# Nanobody mutants against a Helicobacter putative Se/S carrier protein-like domain

The target is the putative Se/S carrier protein-like domain-containing protein from Helicobacter sp. MIT 99-5507.

Target sequence: MQKKKNKAMKGYLIFDVDFYAFQVEKLLKQSKISHKITTIPREISSDCGIAIYIDDFSLVDLLLTNYNIPYKFKEIKN

Starting nanobody, numbered sequentially along the chain: QVQLVESGGGLVQAEGSLRLSCLVSGDTSDDDSIGWYRQAPGKQREFVARILSGGSIDYADSVRGRFTISKDNSKKTLYLQMGSLQPEDTAVYYCRLIEGSRYWGQGTQVTVSS

Modelled complex:
């Protein structure tokens, strides 16, 4: 039985430039998708910058499919 | 520059099977997140299956248990094995590099007749 795994993927959206982070935040807010602006966690990157924590990557991926905003998603696994 | 080329689509009867392939060429990493999406006529594009950086695999609920995503990095090819196909699976199927978001394939048509 392999149909028990239906859980949201959580993690950080990471951007090359802060302008892209703010564009994505605007879209998430307009679509009422839960998120939090934060700094990039040091365990992910030594680069300074803005990251967006999200608790359901499937919603974010679907929203951003029609936009050409570069990002990387780094999943948080417990 | 990156190019994605899907193949393997076609016409199949309900309960049938198909395997889609996506050849990835250009400046890519084996650890890039990559996945399959589909769009039926008159509907929004929807997620089907993906392999994320670090190897996590995720499926849409509508295909879980029927479809299997895999990749062969030596051939730079992403696969989608589709089983127990139903008419509602009819769509153009796209592969996509998720990170960097603007790289889509041209799509391959899958048509499932009842």
């Amino acid at each position: 039985m392999q149909k028990k795994k239906n859980k949201a993927m959580k993690g950080y959206l990471i951007f090359d430039v802060d302008f892209y982070a703010f564009q994505v935040e605007k879209l998430l807010k307009q679509s009422k998708i839960s998120h939090k602006i934060t700094t990039i966690p040091r365990e992910i990157s030594s680069d300074c910058g803005i990251a967006i924590y999200i608790d359901d990557f499937s919603l974010v991926d679907l929203l951003l499919t029609n936009y050409n905003i570069p990002y990387k998603f780094k999943e948080i696994k417990n | 520059q990156v190019q994605l080329v899907e193949s393997g689509g076609g016409l199949v009867q309900a309960e049938g099977s198909l395997r889609l392939s996506c050849l990835v060429s250009g400046d890519t990493s084996d650890d890039d997140s990559i996945g399959w999406y589909r769009q039926a006529p008159g509907k929004q594009r929807e997620f089907v299956a993906r392999i994320l950086s670090g190897g996590s695999i995720d499926y849409a609920d509508s295909v879980r248990g029927r479809f299997t995503i895999s990749k062969d990095n030596s051939k730079k090819t992403l696969y989608l094995q589709m089983g127990s196909l139903q008419p509602e699976d009819t769509a153009v199927y796209y592969c996509r590099l998720i990170e960097g978001s603007r790289y889509w394939g041209q799509g391959t048509q899958v048509t499932v007749s009842s």

All structures and binding effects described here are computed, and none has been measured.

## The CDR2 loop

Ser56Gly, in the binder's CDR2, is predicted to be damaging. Neither the starting design nor this mutant has a reliably modelled pose, so contacts cannot explain the difference.

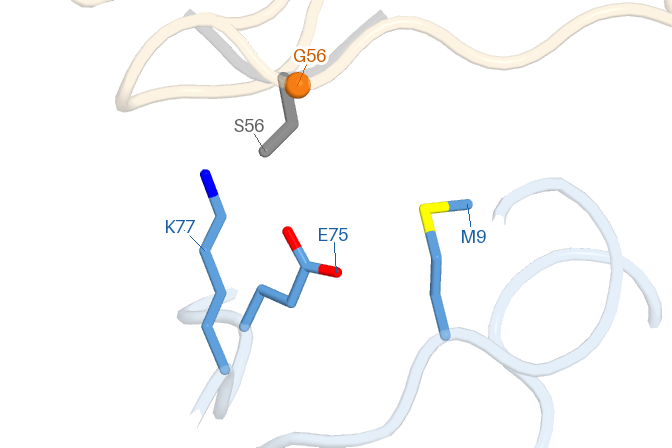
Close-up of Ser56Gly with target Met9, Glu75 and Lys77, showing the old side chain in gray, the new one in orange and target residues in blue. The close-ups each come from a single predicted structure, whose polar contacts are dashed; the description keeps to bonds found in a majority of the models.

Ser53Val, in the same loop, also lowers computed binding. Its placement on the target remains uncertain, and the starting design stays the running best.

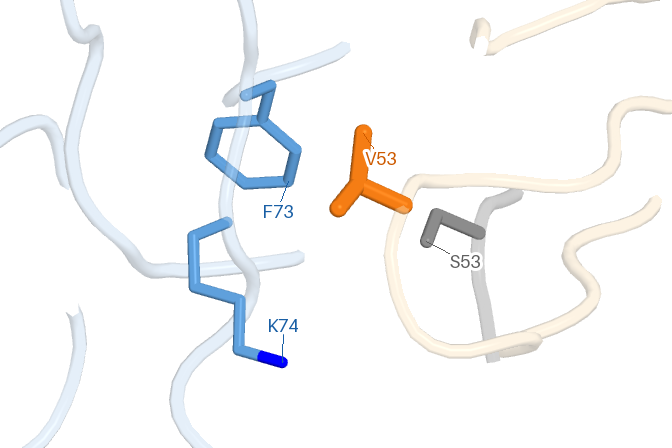
Ser53Val with target Phe73 and Lys74.

With Leu52Arg/Ser56Arg, computed binding goes up sharply, and this mutant becomes the running best. A defined pose emerges in which Arg52 forms a salt bridge with target Glu75, hydrogen-bonds to the backbone of target Lys7 and Ala8, and lies against target Met9. Arg56 rests on target Lys7 despite their like charges. The contacts suggest that Arg52 is the anchor, although the two mutations arrive together.

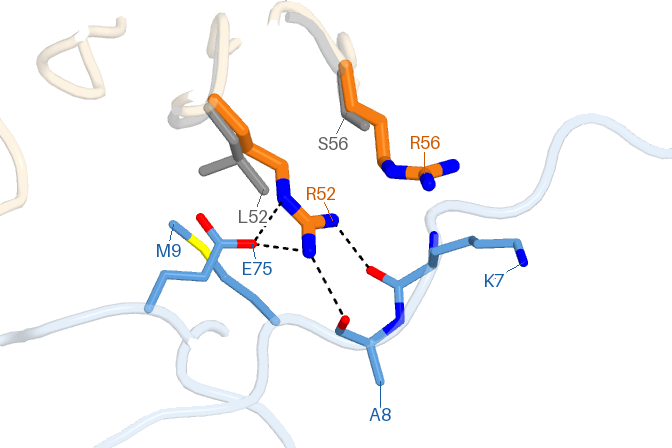
Leu52Arg/Ser56Arg with target Lys7, Ala8, Met9 and Glu75, the old binder superposed on the new pose.

## CDR3 and its CDR2 neighbours

Arg96Tyr/Glu99Asp, in CDR3, is predicted to be severely damaging, and the pose becomes uncertain. In the running best, Arg96 pairs with target Asp61 and hydrogen-bonds to target Tyr71, while Glu99 bonds backbone to backbone with target Phe73. Tyrosine cannot supply the positive charge, which is a plausible cause but is not tested alone.

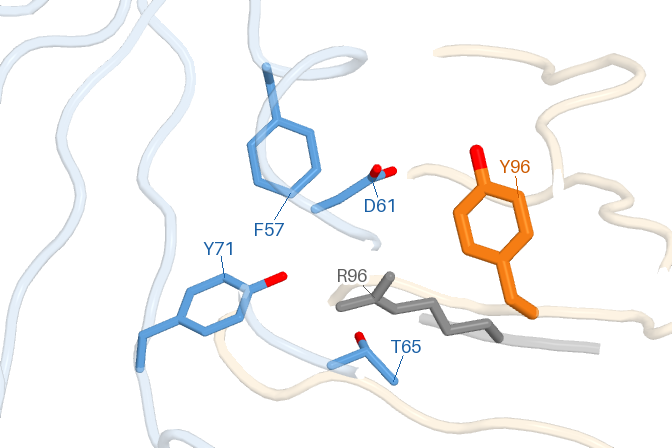
Arg96Tyr with target Phe57, Asp61, Thr65 and Tyr71.

Computed binding goes down with Ser53Thr/Tyr103Leu. Thr53 still leans on target Lys77 but lacks serine's hydrogen bond to it, and position 103 loses its faint contact with target Lys72. Binder Arg96 and Trp104 gain contacts with target Thr65 and Leu62, respectively. However, the backbone pairing of binder Glu99 with target Phe73 and of binder Ser101 with target Tyr71 is lost, which may outweigh those gains.

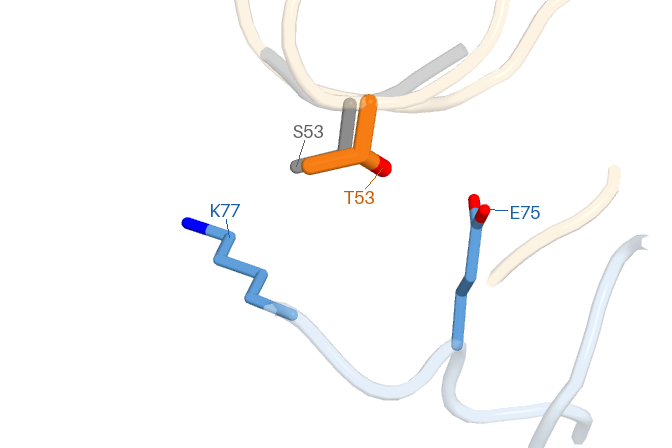
Ser53Thr with target Glu75 and Lys77.

Ser33Asp/Arg50Tyr/Ser101Phe is predicted to be highly damaging and leaves no dependable pose. In the running best, CDR2 Arg50 touches target Met9 and pairs with target Asp61, Ser101 fits against target Pro70 and Tyr71, and CDR1 Ser33 grazes target Met9 and Glu75. Lost charge, added bulk or repulsion between Asp33 and target Glu75 could each contribute.

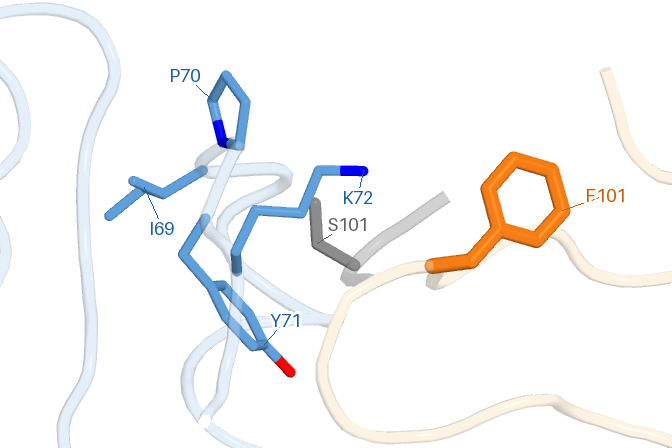
Ser101Phe with target Ile69, Pro70, Tyr71 and Lys72, the mutant superposed on the earlier pose.

Arg50Tyr/Ser101Met likewise sends computed binding far down, with no settled pose. Position 33 is unchanged here, so the other two sites suffice for a large loss. Methionine, like phenylalanine, may be too big where serine hydrogen-bonds to the backbone of target Tyr71, but the missing Arg50 charge confounds that reading.

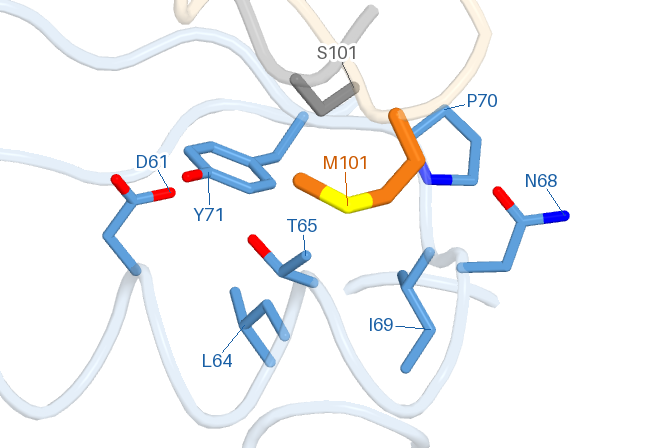
Ser101Met with target Asp61, Thr65, Pro70 and Tyr71.

## The patch around target Met9 and Glu75

Ser33Gly/Arg50Lys/Arg52Trp is predicted to be very damaging, and the binder can no longer be placed reliably. Lysine keeps the charge at position 50 with a shorter reach, and glycine removes a side chain that made little contact. Tryptophan cannot reproduce the salt bridge from Arg52 to target Glu75, making it a likely contributor.

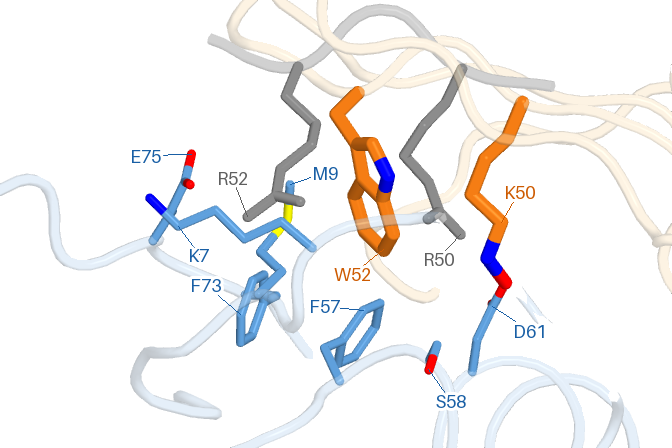
Arg50Lys/Arg52Trp with target Lys7, Met9, Asp61 and Glu75.

For Arg52Leu/Arg102Phe, computed binding drops steeply and the pose is again unresolved. CDR3 Arg102 only brushes target Pro70, whereas restoring leucine at position 52 removes a whole polar network. Binder Arg56 is still present and does not hold the pose in this mutant.

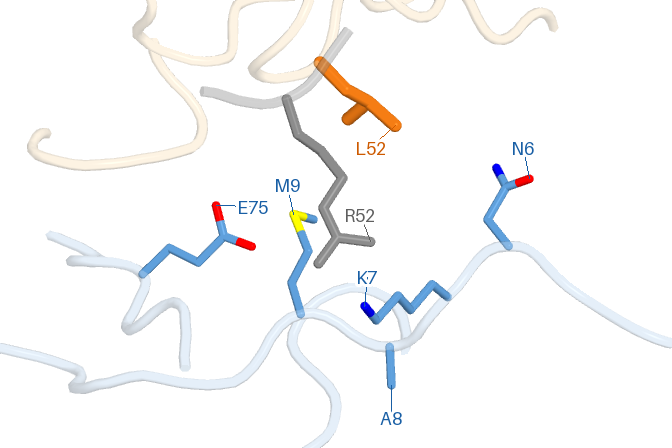
Arg52Leu with target Asn6, Lys7, Ala8, Met9 and Glu75.

Arg52His alone is predicted to be severely damaging, with loss of the defined pose. This isolates the importance of Arg52. Histidine is shorter and mostly neutral, so it probably cannot link target Glu75 to the backbone of target Lys7 and Ala8.

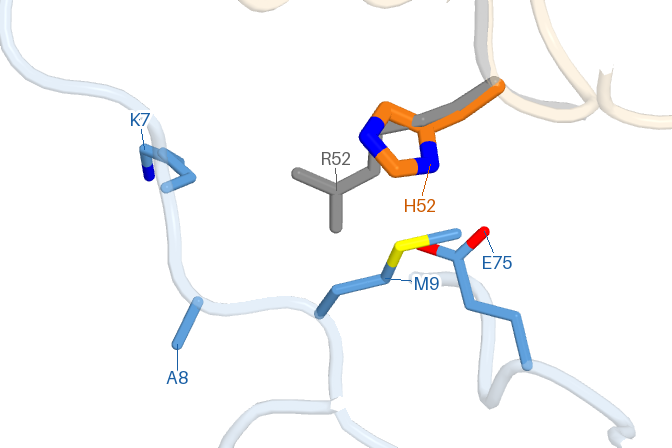
Arg52His with target Lys7, Ala8, Met9 and Glu75, the mutant superposed on the earlier pose.

## Contacts across the three loops

Computed binding falls heavily with Asp31Gln/Arg96His/Arg102Thr, which has no trustworthy pose. Besides the marginal Arg102 contact, the mutations remove two salt bridges, from CDR1 Asp31 to target Lys77 and from Arg96 to target Asp61. Their separate costs are unknown.

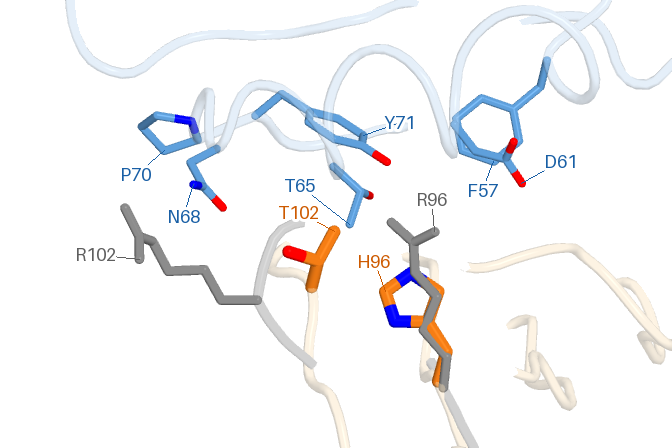
Arg96His/Arg102Thr with target Phe57, Asp61, Pro70 and Tyr71.

Ser53Val, now made alongside binder Arg52 and Arg56, is predicted to be advantageous and joins the running best. Valine gives up the hydrogen bond to target Lys77 but stays against that residue, and binder Arg52 gains packing with target Glu75. A small nonpolar group may suit the lysine's hydrocarbon stem. The same mutation lowered computed binding in the starting design, so its value depends on context.

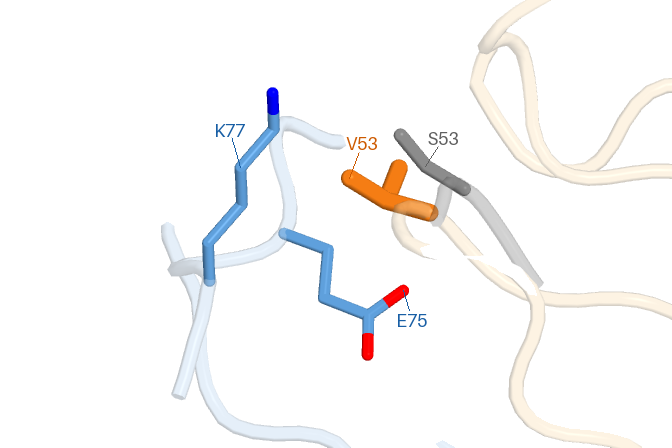
Ser53Val with target Glu75 and Lys77.

Arg52Phe/Arg96Leu/Tyr103Asp is predicted to be strongly damaging, and no clear pose survives. Nonpolar side chains replace the arginines that pair with target Glu75 and Asp61, probably the main cost. Tyr103, which in this running best lies along target Lys72 and hydrogen-bonds to it, is also removed.

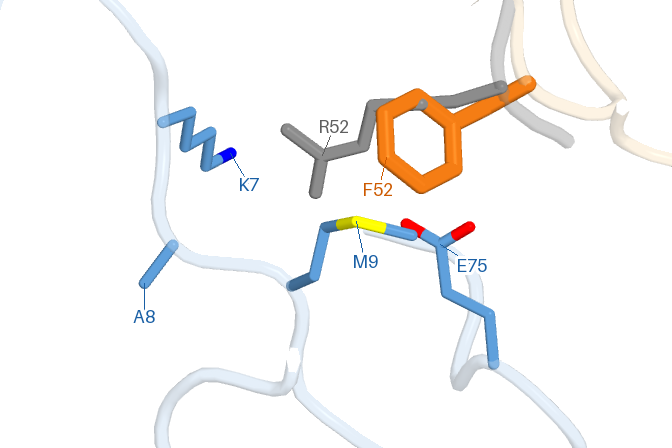
Arg52Phe with target Lys7, Ala8, Met9 and Glu75, the mutant superposed on the earlier pose.

Gly100Phe/Arg102Tyr, in CDR3, is predicted to be tolerated, with essentially no change, and is not carried forward. Phe100 packs against target Lys72, which glycine hardly reached, while Tyr102 stays peripheral. Binder Gln44 and Arg64 gain contacts with target Asn66 and Lys4. Losses may cancel these gains, among them the salt bridge from binder Asp31 to target Lys77 and the hydrogen bond from binder Tyr103 to target Lys72.

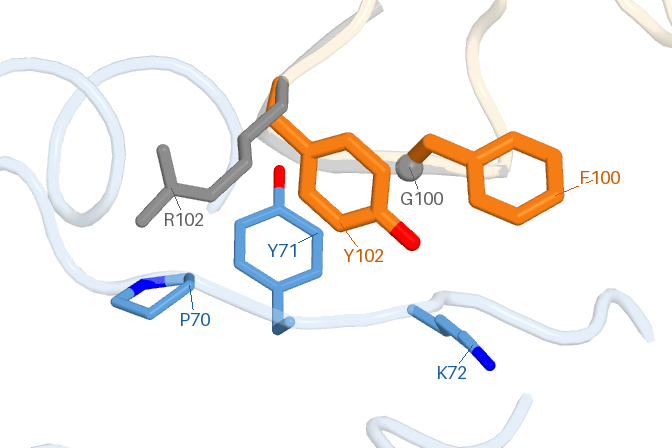
Gly100Phe/Arg102Tyr with target Pro70, Tyr71 and Lys72.

With the CDR2 pair Arg50Tyr/Asp58Ser, computed binding goes down greatly, although the pose persists. Tyr50 still touches target Met9 but offers target Asp61 a hydrogen bond in place of a salt bridge. Ser58 keeps the contact with target Asn6, and binder Tyr103 loses its hydrogen bond to target Lys72. All three mutants containing Tyr50 fare badly, suggesting a preference for arginine, though each carries other mutations.

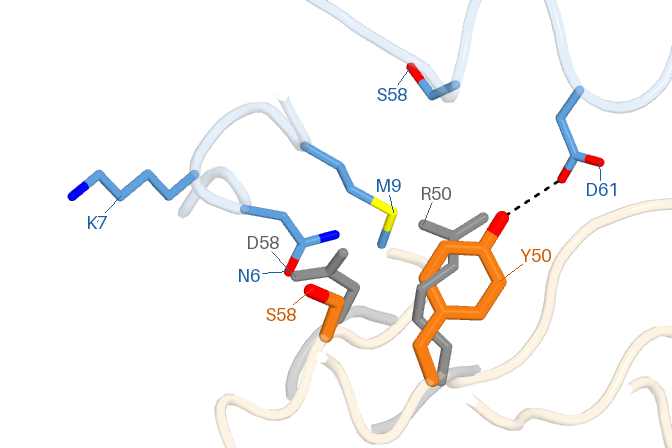
Arg50Tyr/Asp58Ser with target Asn6, Lys7, Met9 and Asp61.

Glu99Asn/Gly100Phe/Arg102Tyr is predicted to be advantageous and becomes the running best. Asn99 keeps the backbone pairing with target Phe73 and adds another hydrogen bond to that residue's backbone. Phe100 again lies on target Lys72, Tyr102 makes only light contact, and binder Tyr103 loses its hydrogen bond. Because Gly100Phe/Arg102Tyr alone was neutral, the gain points to Asn99 in this setting. Its amide can donate a hydrogen bond, which glutamate's carboxylate cannot.

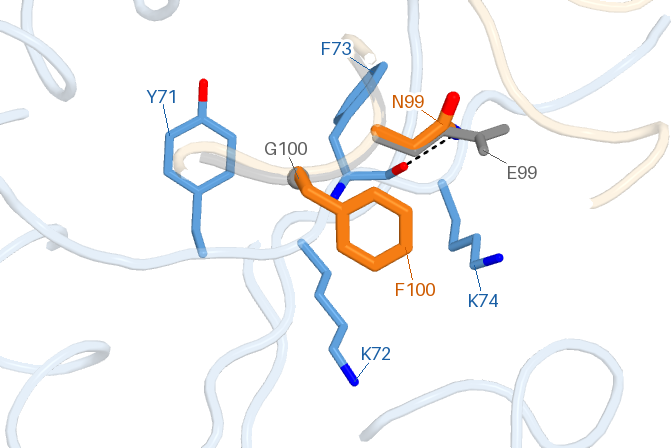
Glu99Asn/Gly100Phe with target Tyr71, Lys72, Phe73 and Lys74.

Ser33Leu, in CDR1, is predicted to be severely damaging. Leucine reaches target Met9, Phe57 and Phe73, where serine made little contact, and further contacts appear, including a salt bridge from binder Asp32 to target Lys72. Yet binder Asp31 loses its salt bridge to target Lys77, Arg52 its bond to the backbone of target Ala8, and Arg56 its packing on target Lys7. The added bulk seems to shift the neighbouring loops.

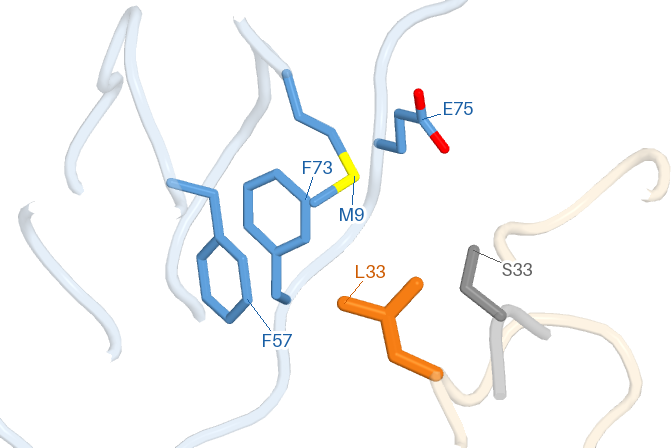
Ser33Leu with target Met9, Phe57, Phe73 and Glu75.

## What the target wants from a binder

The best design overall carries Leu52Arg/Ser53Val/Ser56Arg/Glu99Asn/Gly100Phe/Arg102Tyr. It has a confidently modelled interface and far better predicted binding than the start.

Final sequence: QVQLVESGGGLVQAEGSLRLSCLVSGDTSDDDSIGWYRQAPGKQREFVARIRVGGRIDYADSVRGRFTISKDNSKKTLYLQMGSLQPEDTAVYYCRLINFSYYWGQGTQVTVSS

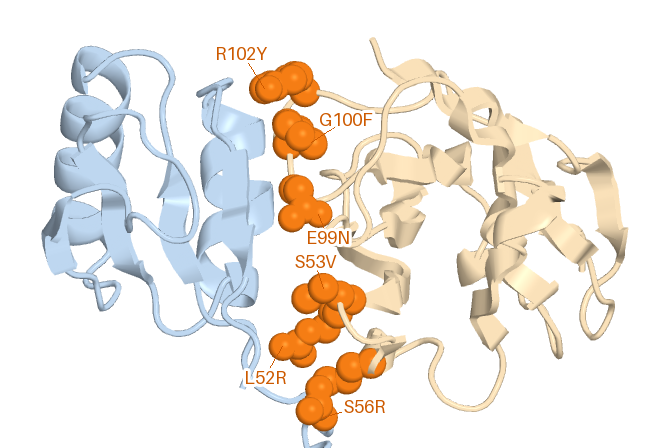
The final complex, with the target in pale blue, the binder in pale orange and side chains that differ from the start as orange spheres.

The predictions most clearly favor arginine at binder position 52, linking target Glu75 to the backbone of target Lys7 and Ala8. With less direct evidence, they favor keeping Arg96 opposite target Asp61, Asp31 opposite target Lys77, and Arg50 against target Met9, although the final model no longer shows an Arg50 salt bridge. Once the pose is established, a small nonpolar valine suits position 53.

In CDR3, the predictions favor backbone pairing with target Tyr71 and Phe73, with a small serine at 101 and asparagine's amide at 99. Aromatic residues are tolerated at 100 and 102. Binder Tyr37 against target Asp61 and Leu62, and binder Ile98 against target Phe57, also contribute contacts but remain untested.

The changes to avoid, on these predictions, are replacing the arginines at 50, 52 or 96, adding bulk at 33 and possibly 101, and gaining nonpolar contact at the expense of the existing polar network.